# Side-chain replacements in a minibinder against a metal-sensitive repressor

A phenylalanine next to the end of the chain stands out among the leucines, valines, alanines and lysines of this largely helical site. The site belongs to the target, a metal-sensitive transcriptional repressor from Thermaceae. All structures and binding effects described here come from computation, and none has been measured.

Target sequence: MNTTDLGPEVVESILKRLRRIEGQVRGLQKMVQEGRPCDEVLTQMTATKKAMESAANVILKEFLVLCAAEVAEGNAAKPDEIATVLKKFV

Starting binder, 94 residues: SRPQDALQELLRKVRKERKKAKKSGSKSKPKRASAIEKLFSALMTFLSVLDALDEADDDDDDDDDLQEELRRALRRVLVEMRYLQRVQEEAEAA

Computed backbone of the complex, before any changes:
Amino acid sequence: MNTTDLGPEVVESILKRLRRIEGQVRGLQKMVQEGRPCDEVLTQMTATKKAMESAANVILKEFLVLCAAEVAEGNAAKPDEIATVLKKFV
Amino acid sequence: SRPQDALQELLRKVRKERKKAKKSGSKSKPKRASAIEKLFSALMTFLSVLDALDEADDDDDDDDDLQEELRRALRRVLVEMRYLQRVQEEAEAA
């Protein structure tokens, strides 16, 4: 399955999240360059980590729904491929 | 959420097909439908825990409990996938 299989609304949602993360990373670069306190940088970095996890969860949830729909239609499941993907994100 | 709503609808459909397959007299069709229902139920749990993690406060101690729940739900999904694969292989061999 490819991201094109997720549909345009889901793809746009993912891209919007990634653009927000890009801005968060640029903000982190500025904070480091400005010599901001390390605890402030780490707080912002934690927020960026959570944003990335949330984006990955969107992709994962939509991927699993598409797999479930294929199973319901009688298509053969690929359990090992699905298991490999799930293990990377848990 | 939309993914949970979609999966819930698929689960409702599978439950209907299980009841139809049970009446058909075939042994393999009800077994496959039951395996699919178990897998979708495990997926529902997994998605629910993912949603809870997405909503959790970063500095909340509940995160560790939710992570353990996610790992448990993942193990259940993997078990049900392997069972469905075995059921499908048995049906093809017949």
């Amino acid at each position: 399955m490819n991201t094109t299989d997720l549909g345009p609304e889901v793809v746009e949602s993912i891209l919007k999240r990634l653009r927000r993360i890009e801005g968060q990373v640029r903000g982190l670069q500025k904070m480091v360059q400005e010599g901001r306190p390390c605890d402030e940088v780490l707080t912002q970095m934690t927020a960026t980590k959570k944003a990335m996890e949330s984006a990955a969860n969107v992709i994962l949830k939509e991927f699993l729904v598409l797999c479930a729909a294929e199973v319901a239609e009688g298509n053969a499941a690929k359990p090992d491929e699905i298991a490999t993907v799930l293990k990377k994100f848990v | 959420s939309r993914p949970q709503d979609a999966l819930q609808e698929l689960l409702r459909k599978v439950r209907k097909e299980r009841k139809k397959a049970k009446k058909s007299g075939s042994k393999s069709k009800p077994k496959r439908a039951s395996a699919i229902e178990k897998l979708f139920s495990a997926l529902m749990t997994f998605l629910s825990v993912l949603d809870a993690l997405d909503e959790a406060d970063d500095d909340d101690d509940d995160d560790d409990d939710l992570q353990e729940e996610l790992r448990r739900a993942l193990r259940r999904v993997l078990v049900e996938m392997r069972y469905l694969q075995r059921v499908q292989e048995e049906a093809e061999a017949a």

The binder begins with three helices against the target. Helix 1 touches target Lys61, Ala68 and Ala69. Helix 2 runs along the target from Leu60 to Ala72, and helix 3 meets the stretch from Pro79 to Val90. Each round makes replacements in the template, meaning the best binder so far, and is compared with it.

1. Binder Leu10, in helix 1, rests on target Ala68 and Ala69, while binder Asp58, in a loop, forms a salt bridge with target Lys50. What does Leu10Val/Asp58Glu do? It ranks far worse and is dropped. The binder can no longer be placed reliably on the target, so there are no new contacts to interpret, and neither replacement can be singled out.

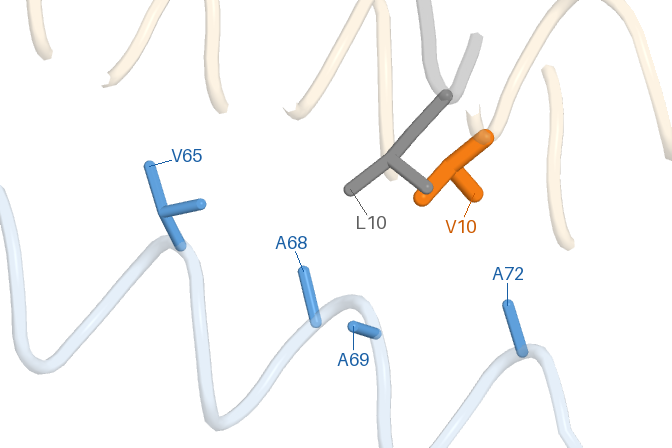
Leu10Val is shown near target Val65, Ala68, Ala69 and Ala72, with the old side chain gray, the new one orange and target residues blue. Only one of the repeated predictions is pictured each time, with dashes for its possible hydrogen bonds; some don't hold up in repeat predictions, and the text doesn't count them.

2. Binder Leu39, in helix 2, has no lasting contact with the target. How does Leu39Phe fare? It ranks about the same, and the template stays. The ring only grazes target Val71, probably burying too little surface to matter here.

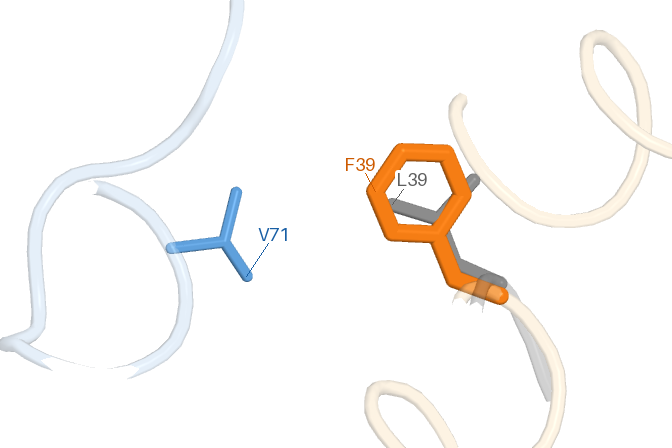
Leu39Phe is shown beside target Val71.

3. What follows when Leu10Ala trims the side chain lying against target Ala68 and Ala69? The variant is predicted to bind worse, so leucine stays. The new alanine makes no steady contact. Since the target's alanines offer only methyl groups, the binder probably has to supply the reach across this gap.

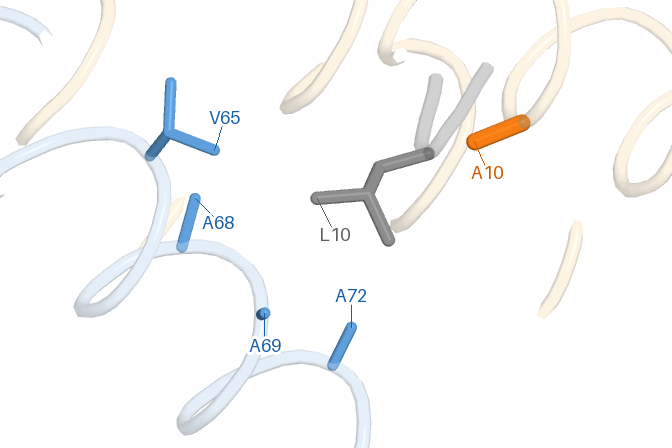
Leu10Ala is drawn with target Val65, Ala68, Ala69 and Ala72.

4. In binder helix 3, Arg71 brushes target Val90, and binder Val77 brushes target Leu86. Does Arg71Tyr/Val77Ile change the ranking? It leaves it essentially level, and neither replacement is kept. Both light touches become full packing contacts, which suggests that added packing need not bring a gain, although opposing effects could also cancel.

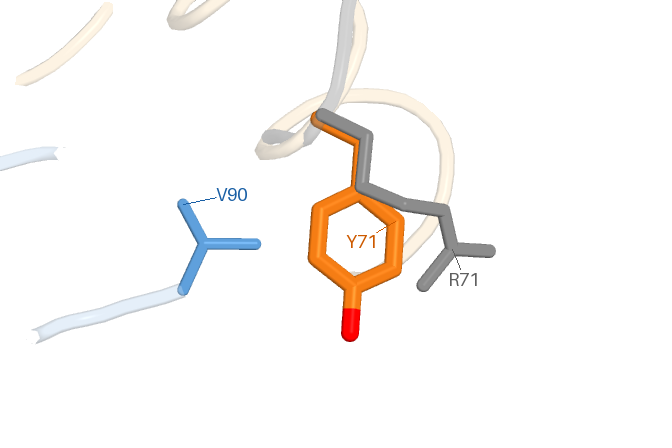
Arg71Tyr appears next to target Val90.

5. Binder Leu70 and Leu74, in helix 3, both lie against target Val90, and the latter also meets target Leu86. What comes of Leu70Tyr/Leu74Val? The pair is predicted to stabilize the complex, and this design becomes the template. Binder Tyr70 contacts target Phe89 and Val90 and hydrogen-bonds to the Phe89 backbone. Binder Val74 keeps target Leu86, while binder Phe46 loses target Val90. Engaging the target's ring may explain the gain, but the credit cannot be divided between the replacements.

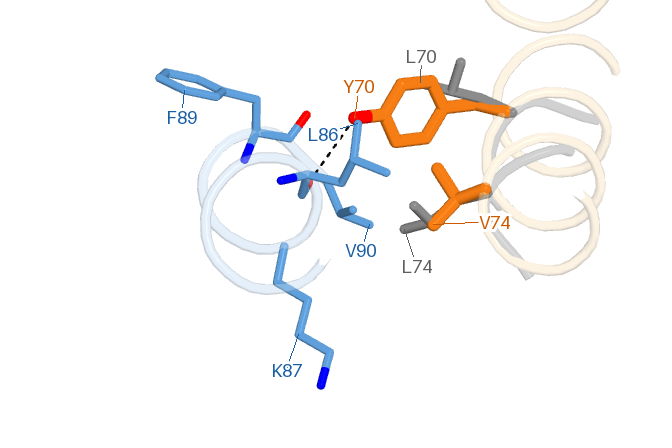
Leu70Tyr/Leu74Val is shown with target Leu86, Lys87, Phe89 and Val90.

6. Binder Ala6, in helix 1, just reaches target Val65, and binder Asp54, in helix 2, touches and hydrogen-bonds to target Ser54. How does Ala6Trp/Asp54His compare? It is far inferior by the score and is discarded. The tryptophan settles on target Ala69, and the histidine skims target Asn57. The binder shifts, its Leu10 leaving target Ala68 and Ala69 and its Arg32 losing a hydrogen bond to the backbone of target Val71. The bulky indole may pry helix 1 away, though losing the aspartate could also matter.

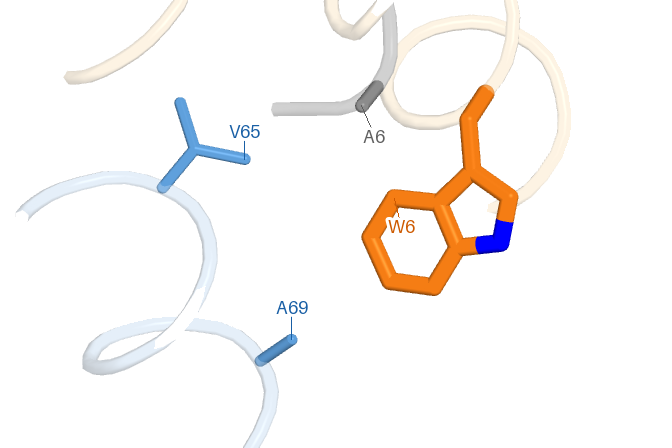
Ala6Trp is drawn near target Val65 and Ala69.

7. Binder Tyr70 holds target Phe89 through packing and a backbone hydrogen bond, and also touches target Val90. What is the effect of Tyr70Thr? It ranks better and gives the new template. Threonine gives up the hydrogen bond but stays against target Phe89, where binder Phe46, Leu50 and Val74 now join it. The smaller side chain seems to make room for the target's ring in a shared hydrophobic pocket.

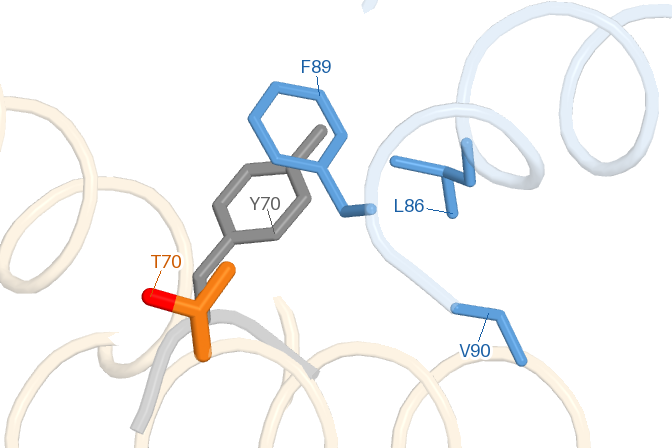
Tyr70Thr appears with target Leu86, Phe89 and Val90.

8. Binder Phe46, in helix 2, sits among target Leu60, Leu64, Leu86 and Phe89, and binder Val74 meets target Leu86, Phe89 and Val90. Where does Phe46Trp/Val74Met rank? It ranks far worse, leaving the template in place. Tryptophan keeps the leucines, and methionine keeps only target Val90. Neither holds target Phe89, which also parts from binder Leu50 and Thr70. One or both larger side chains probably crowd the pocket.

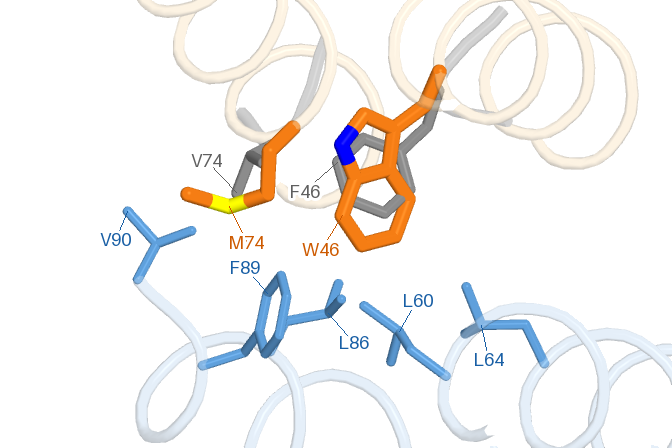
Phe46Trp/Val74Met is shown among target Leu60, Leu64, Leu86, Phe89 and Val90.

9. Binder Leu53, also in helix 2, lacks a steady target partner, whereas binder Phe46 lies in that hydrophobic cluster. What happens with Phe46Gln/Leu53Asn? The pair is predicted to destabilize the complex severely and is rejected. No dependable bound arrangement emerges. Burying a polar amide among leucines is a plausible cost, but asparagine may also weaken the binder's helix.

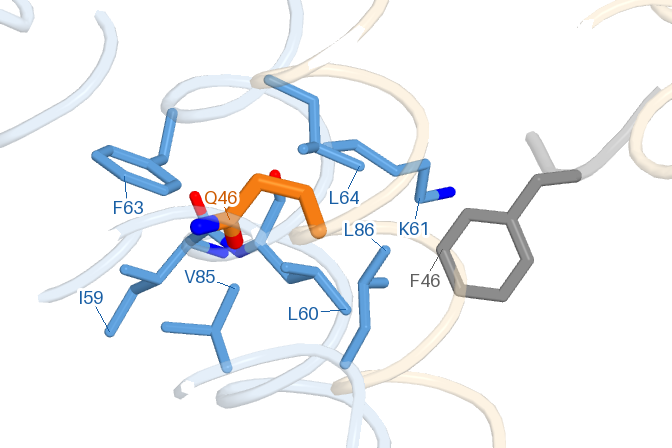
Phe46Gln, overlaid on the template's pose, is shown near target residues including Leu60, Phe63, Leu64 and Leu86.

10. Binder Phe40, in helix 2, covers target Ala68, Val71 and Ala72. How does the complex respond to Phe40Arg? Predicted binding is worse, and phenylalanine is retained. Arginine finds no stable partner, and the binder moves, its Leu10 and Ile36 losing their contacts with this end of the target helix. A patch of small nonpolar groups likely suits a flat ring better than a flexible, charged chain.

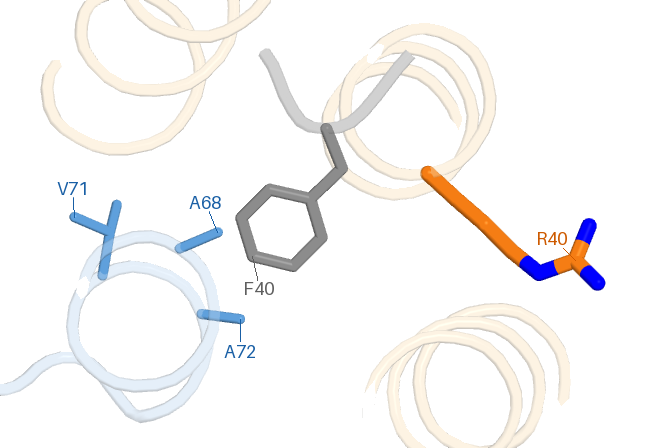
Phe40Arg is drawn with target Ala68, Val71 and Ala72.

11. What about Phe40His, which swaps the ring over target Ala68, Val71 and Ala72 for an imidazole? This design ranks far worse than the template and is set aside. Histidine makes no lasting contact either, and binder Leu10 and Ile36 again lose their partners as the pose changes. Ring shape alone appears insufficient, with size and hydrophobicity the likelier requirements.

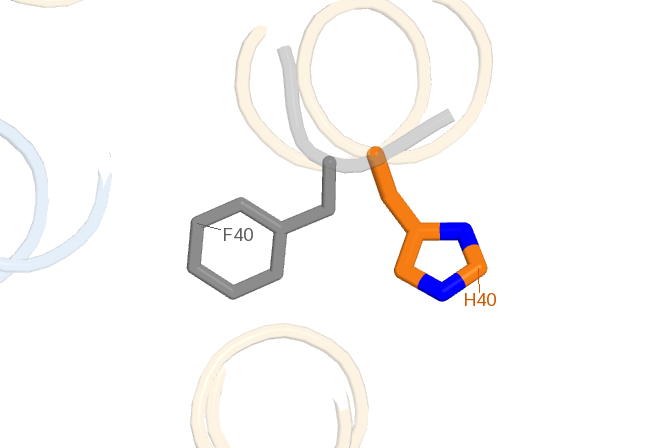
Phe40His is shown with the old binder overlaid on the new pose and no target residue near enough to draw.

12. In the current template, binder Arg71 leans on target Val90. What does Arg71Phe bring? The result is inferior by the score, so arginine stays. The ring reaches target Leu60, Phe89 and Val90, but the binder repositions: its Leu10 and Phe40 leave target Ala68, and its Ile36 leaves target Val71. Local packing seems to come at a distant cost. Tyrosine here is tolerated in round 4, with a second replacement and an earlier template, so the penalty may depend on context.

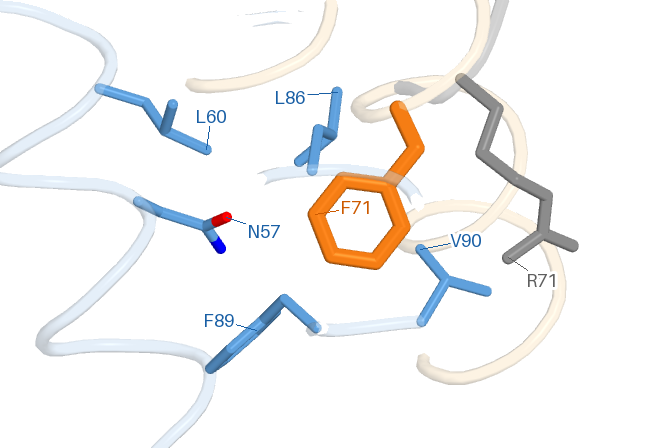
Arg71Phe, with the old binder overlaid on the new pose, appears near target Asn57, Leu60, Leu86, Phe89 and Val90.

13. Binder Leu39 still has no steady target contact. How does Leu39Phe fare in a template carrying Thr70 and Val74? It is predicted to bind better and is carried forward. The ring makes only glancing contact with target Val71 and Ile82, which hardly explains the gain. Comparison with round 2 suggests that a replacement's value depends on the rest of the binder.

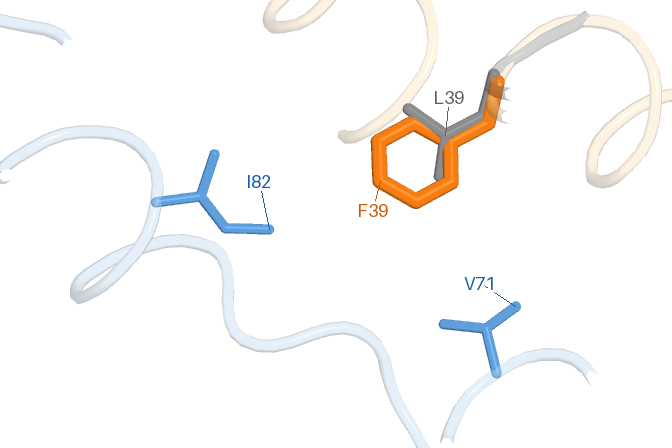
Leu39Phe is shown with target Val71 and Ile82.

14. What results when Phe46Tyr adds a hydroxyl to the ring lodged among target Leu60, Leu64, Leu86 and Phe89? The design ranks worse and is not kept. Tyrosine retains the leucines, but target Phe89 separates from it and from binder Leu50, Thr70 and Val74. A new salt bridge from binder Asp54 to target Lys61 does not make up the difference. The pocket probably has little tolerance for added bulk or polarity.

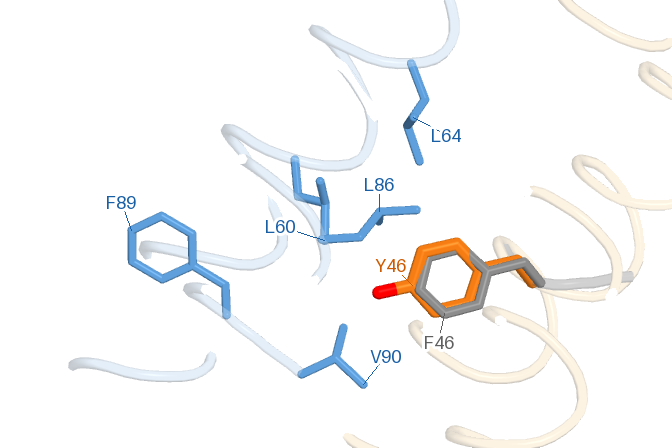
Phe46Tyr is drawn among target Leu60, Leu64, Leu86, Phe89 and Val90.

15. Binder Lys13, in helix 1, has no regular partner on the target. Does Lys13Arg make a difference? Predicted binding is about the same, and the template stands. Arginine also stays clear of the target, so exchanging one positive side chain for another presumably leaves the interface undisturbed.

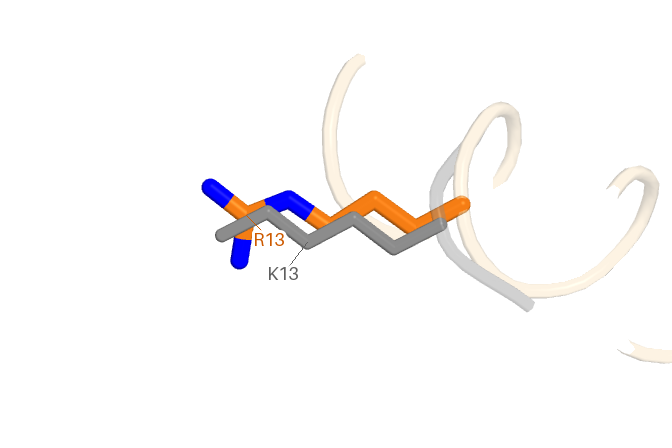
Lys13Arg appears with no target residue close enough to draw.

16. Binder Leu50, in helix 2, contacts target Leu60, Lys61 and Phe89. How does Leu50Ile compare? The two designs rank roughly level, and leucine remains. Isoleucine trades target Leu60 for Asn57 while keeping Lys61 and Phe89. Either branching pattern seems able to line this side of the pocket.

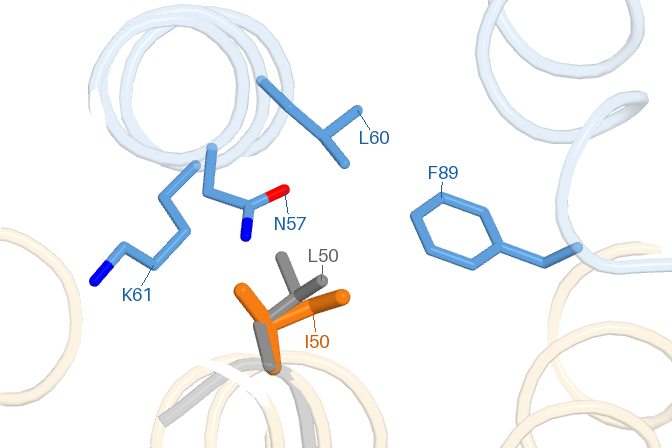
Leu50Ile is shown near target Asn57, Leu60, Lys61 and Phe89.

17. Binder Ile36, in helix 2, rests on target Val71, while binder Glu89, in helix 3, makes no steady contact. What does Ile36Gln/Glu89Arg do? The ranking hardly moves, and the template is unchanged. Glutamine touches target Ala72 and hydrogen-bonds to its backbone, while arginine remains free. Binder Phe39 gains packing against target Ala68 and Val71, which binder Leu10 and Phe40 respectively lose. These exchanges may roughly balance.

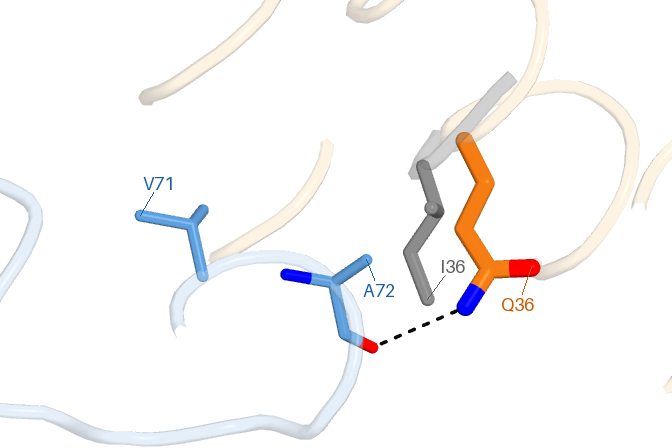
Ile36Gln is drawn beside target Val71 and Ala72.

18. Binder Leu10 spans target Ala68 and Ala69, and binder Phe46 meets target Leu60, Leu64, Leu86 and Phe89. What follows from Leu10Ile/Phe46Leu? The pair is predicted to bind far worse and is dropped. Isoleucine keeps only target Ala69, and leucine only target Leu64. Binder Phe40 also loses target Val71 and Ala72, and binder Thr70 loses target Phe89. Both replacements are hydrophobic, so shape probably matters too, though their separate costs are unknown.

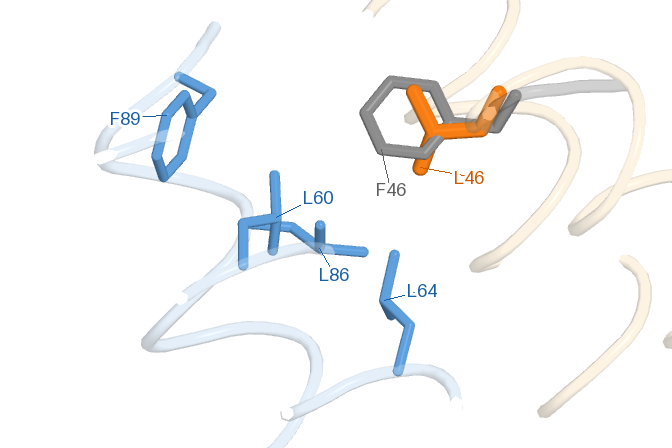
Phe46Leu appears with target Leu60, Leu64, Leu86 and Phe89.

19. Binder Glu89 has no lasting contact with the target. What does Glu89Arg do by itself? It is neither clearly superior nor inferior by the score, and it is not adopted. Arginine finds no partner either, so the reversed charge likely lies outside the working interface.

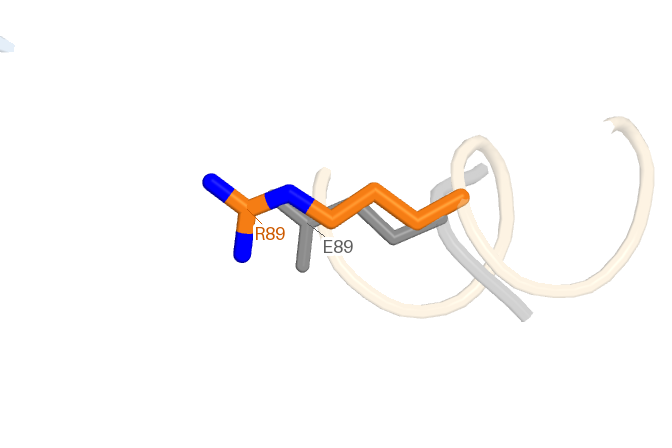
Glu89Arg is shown with no target residue within drawing range.

The best design overall is the template from round 13. It differs from the start by Leu39Phe/Leu70Thr/Leu74Val, ranks far better, and has a confidently predicted interface.

Final binder: SRPQDALQELLRKVRKERKKAKKSGSKSKPKRASAIEKFFSALMTFLSVLDALDEADDDDDDDDDLQEETRRAVRRVLVEMRYLQRVQEEAEAA

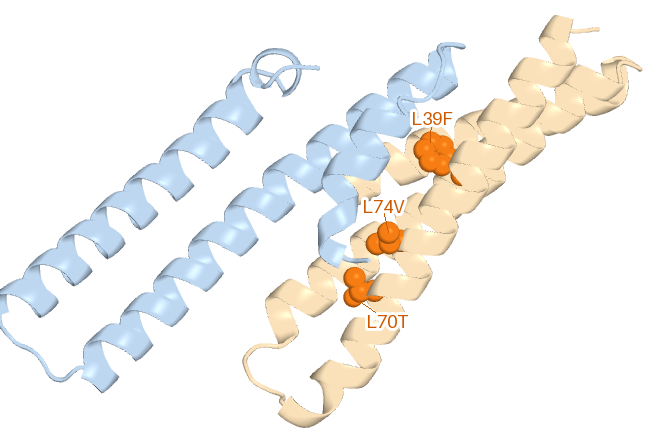
The whole final complex is shown with the target pale blue, the binder pale orange and the side chains that differ from the start as orange spheres.

The predictions favor a binder that covers two hydrophobic areas of this target at once. The first, formed by target Leu60, Leu64, Leu86 and Phe89, prefers phenylalanine at binder position 46, with leucine or isoleucine at 50 and the compact Thr70 and Val74 gathered around the target's ring. The second, formed by target Ala68, Ala69, Val71 and Ala72, prefers the reach of binder Leu10 and the nonpolar ring of binder Phe40. Phenylalanine at binder position 39 helps once 70 and 74 have been replaced. In the final model, binder Asp51 also forms a salt bridge with target Lys61 and binder Asp54 hydrogen-bonds to target Asn57, though neither is tested alone.

Binder positions 13, 36 and 89 tolerate the replacements tried. The predictions disfavor polar or charged side chains at 40, alanine at 10 and tyrosine at 46, and every paired replacement involving 46 ranks far worse. They also argue against added bulk that wins a local contact while pulling the binder off the target's alanine-rich patch.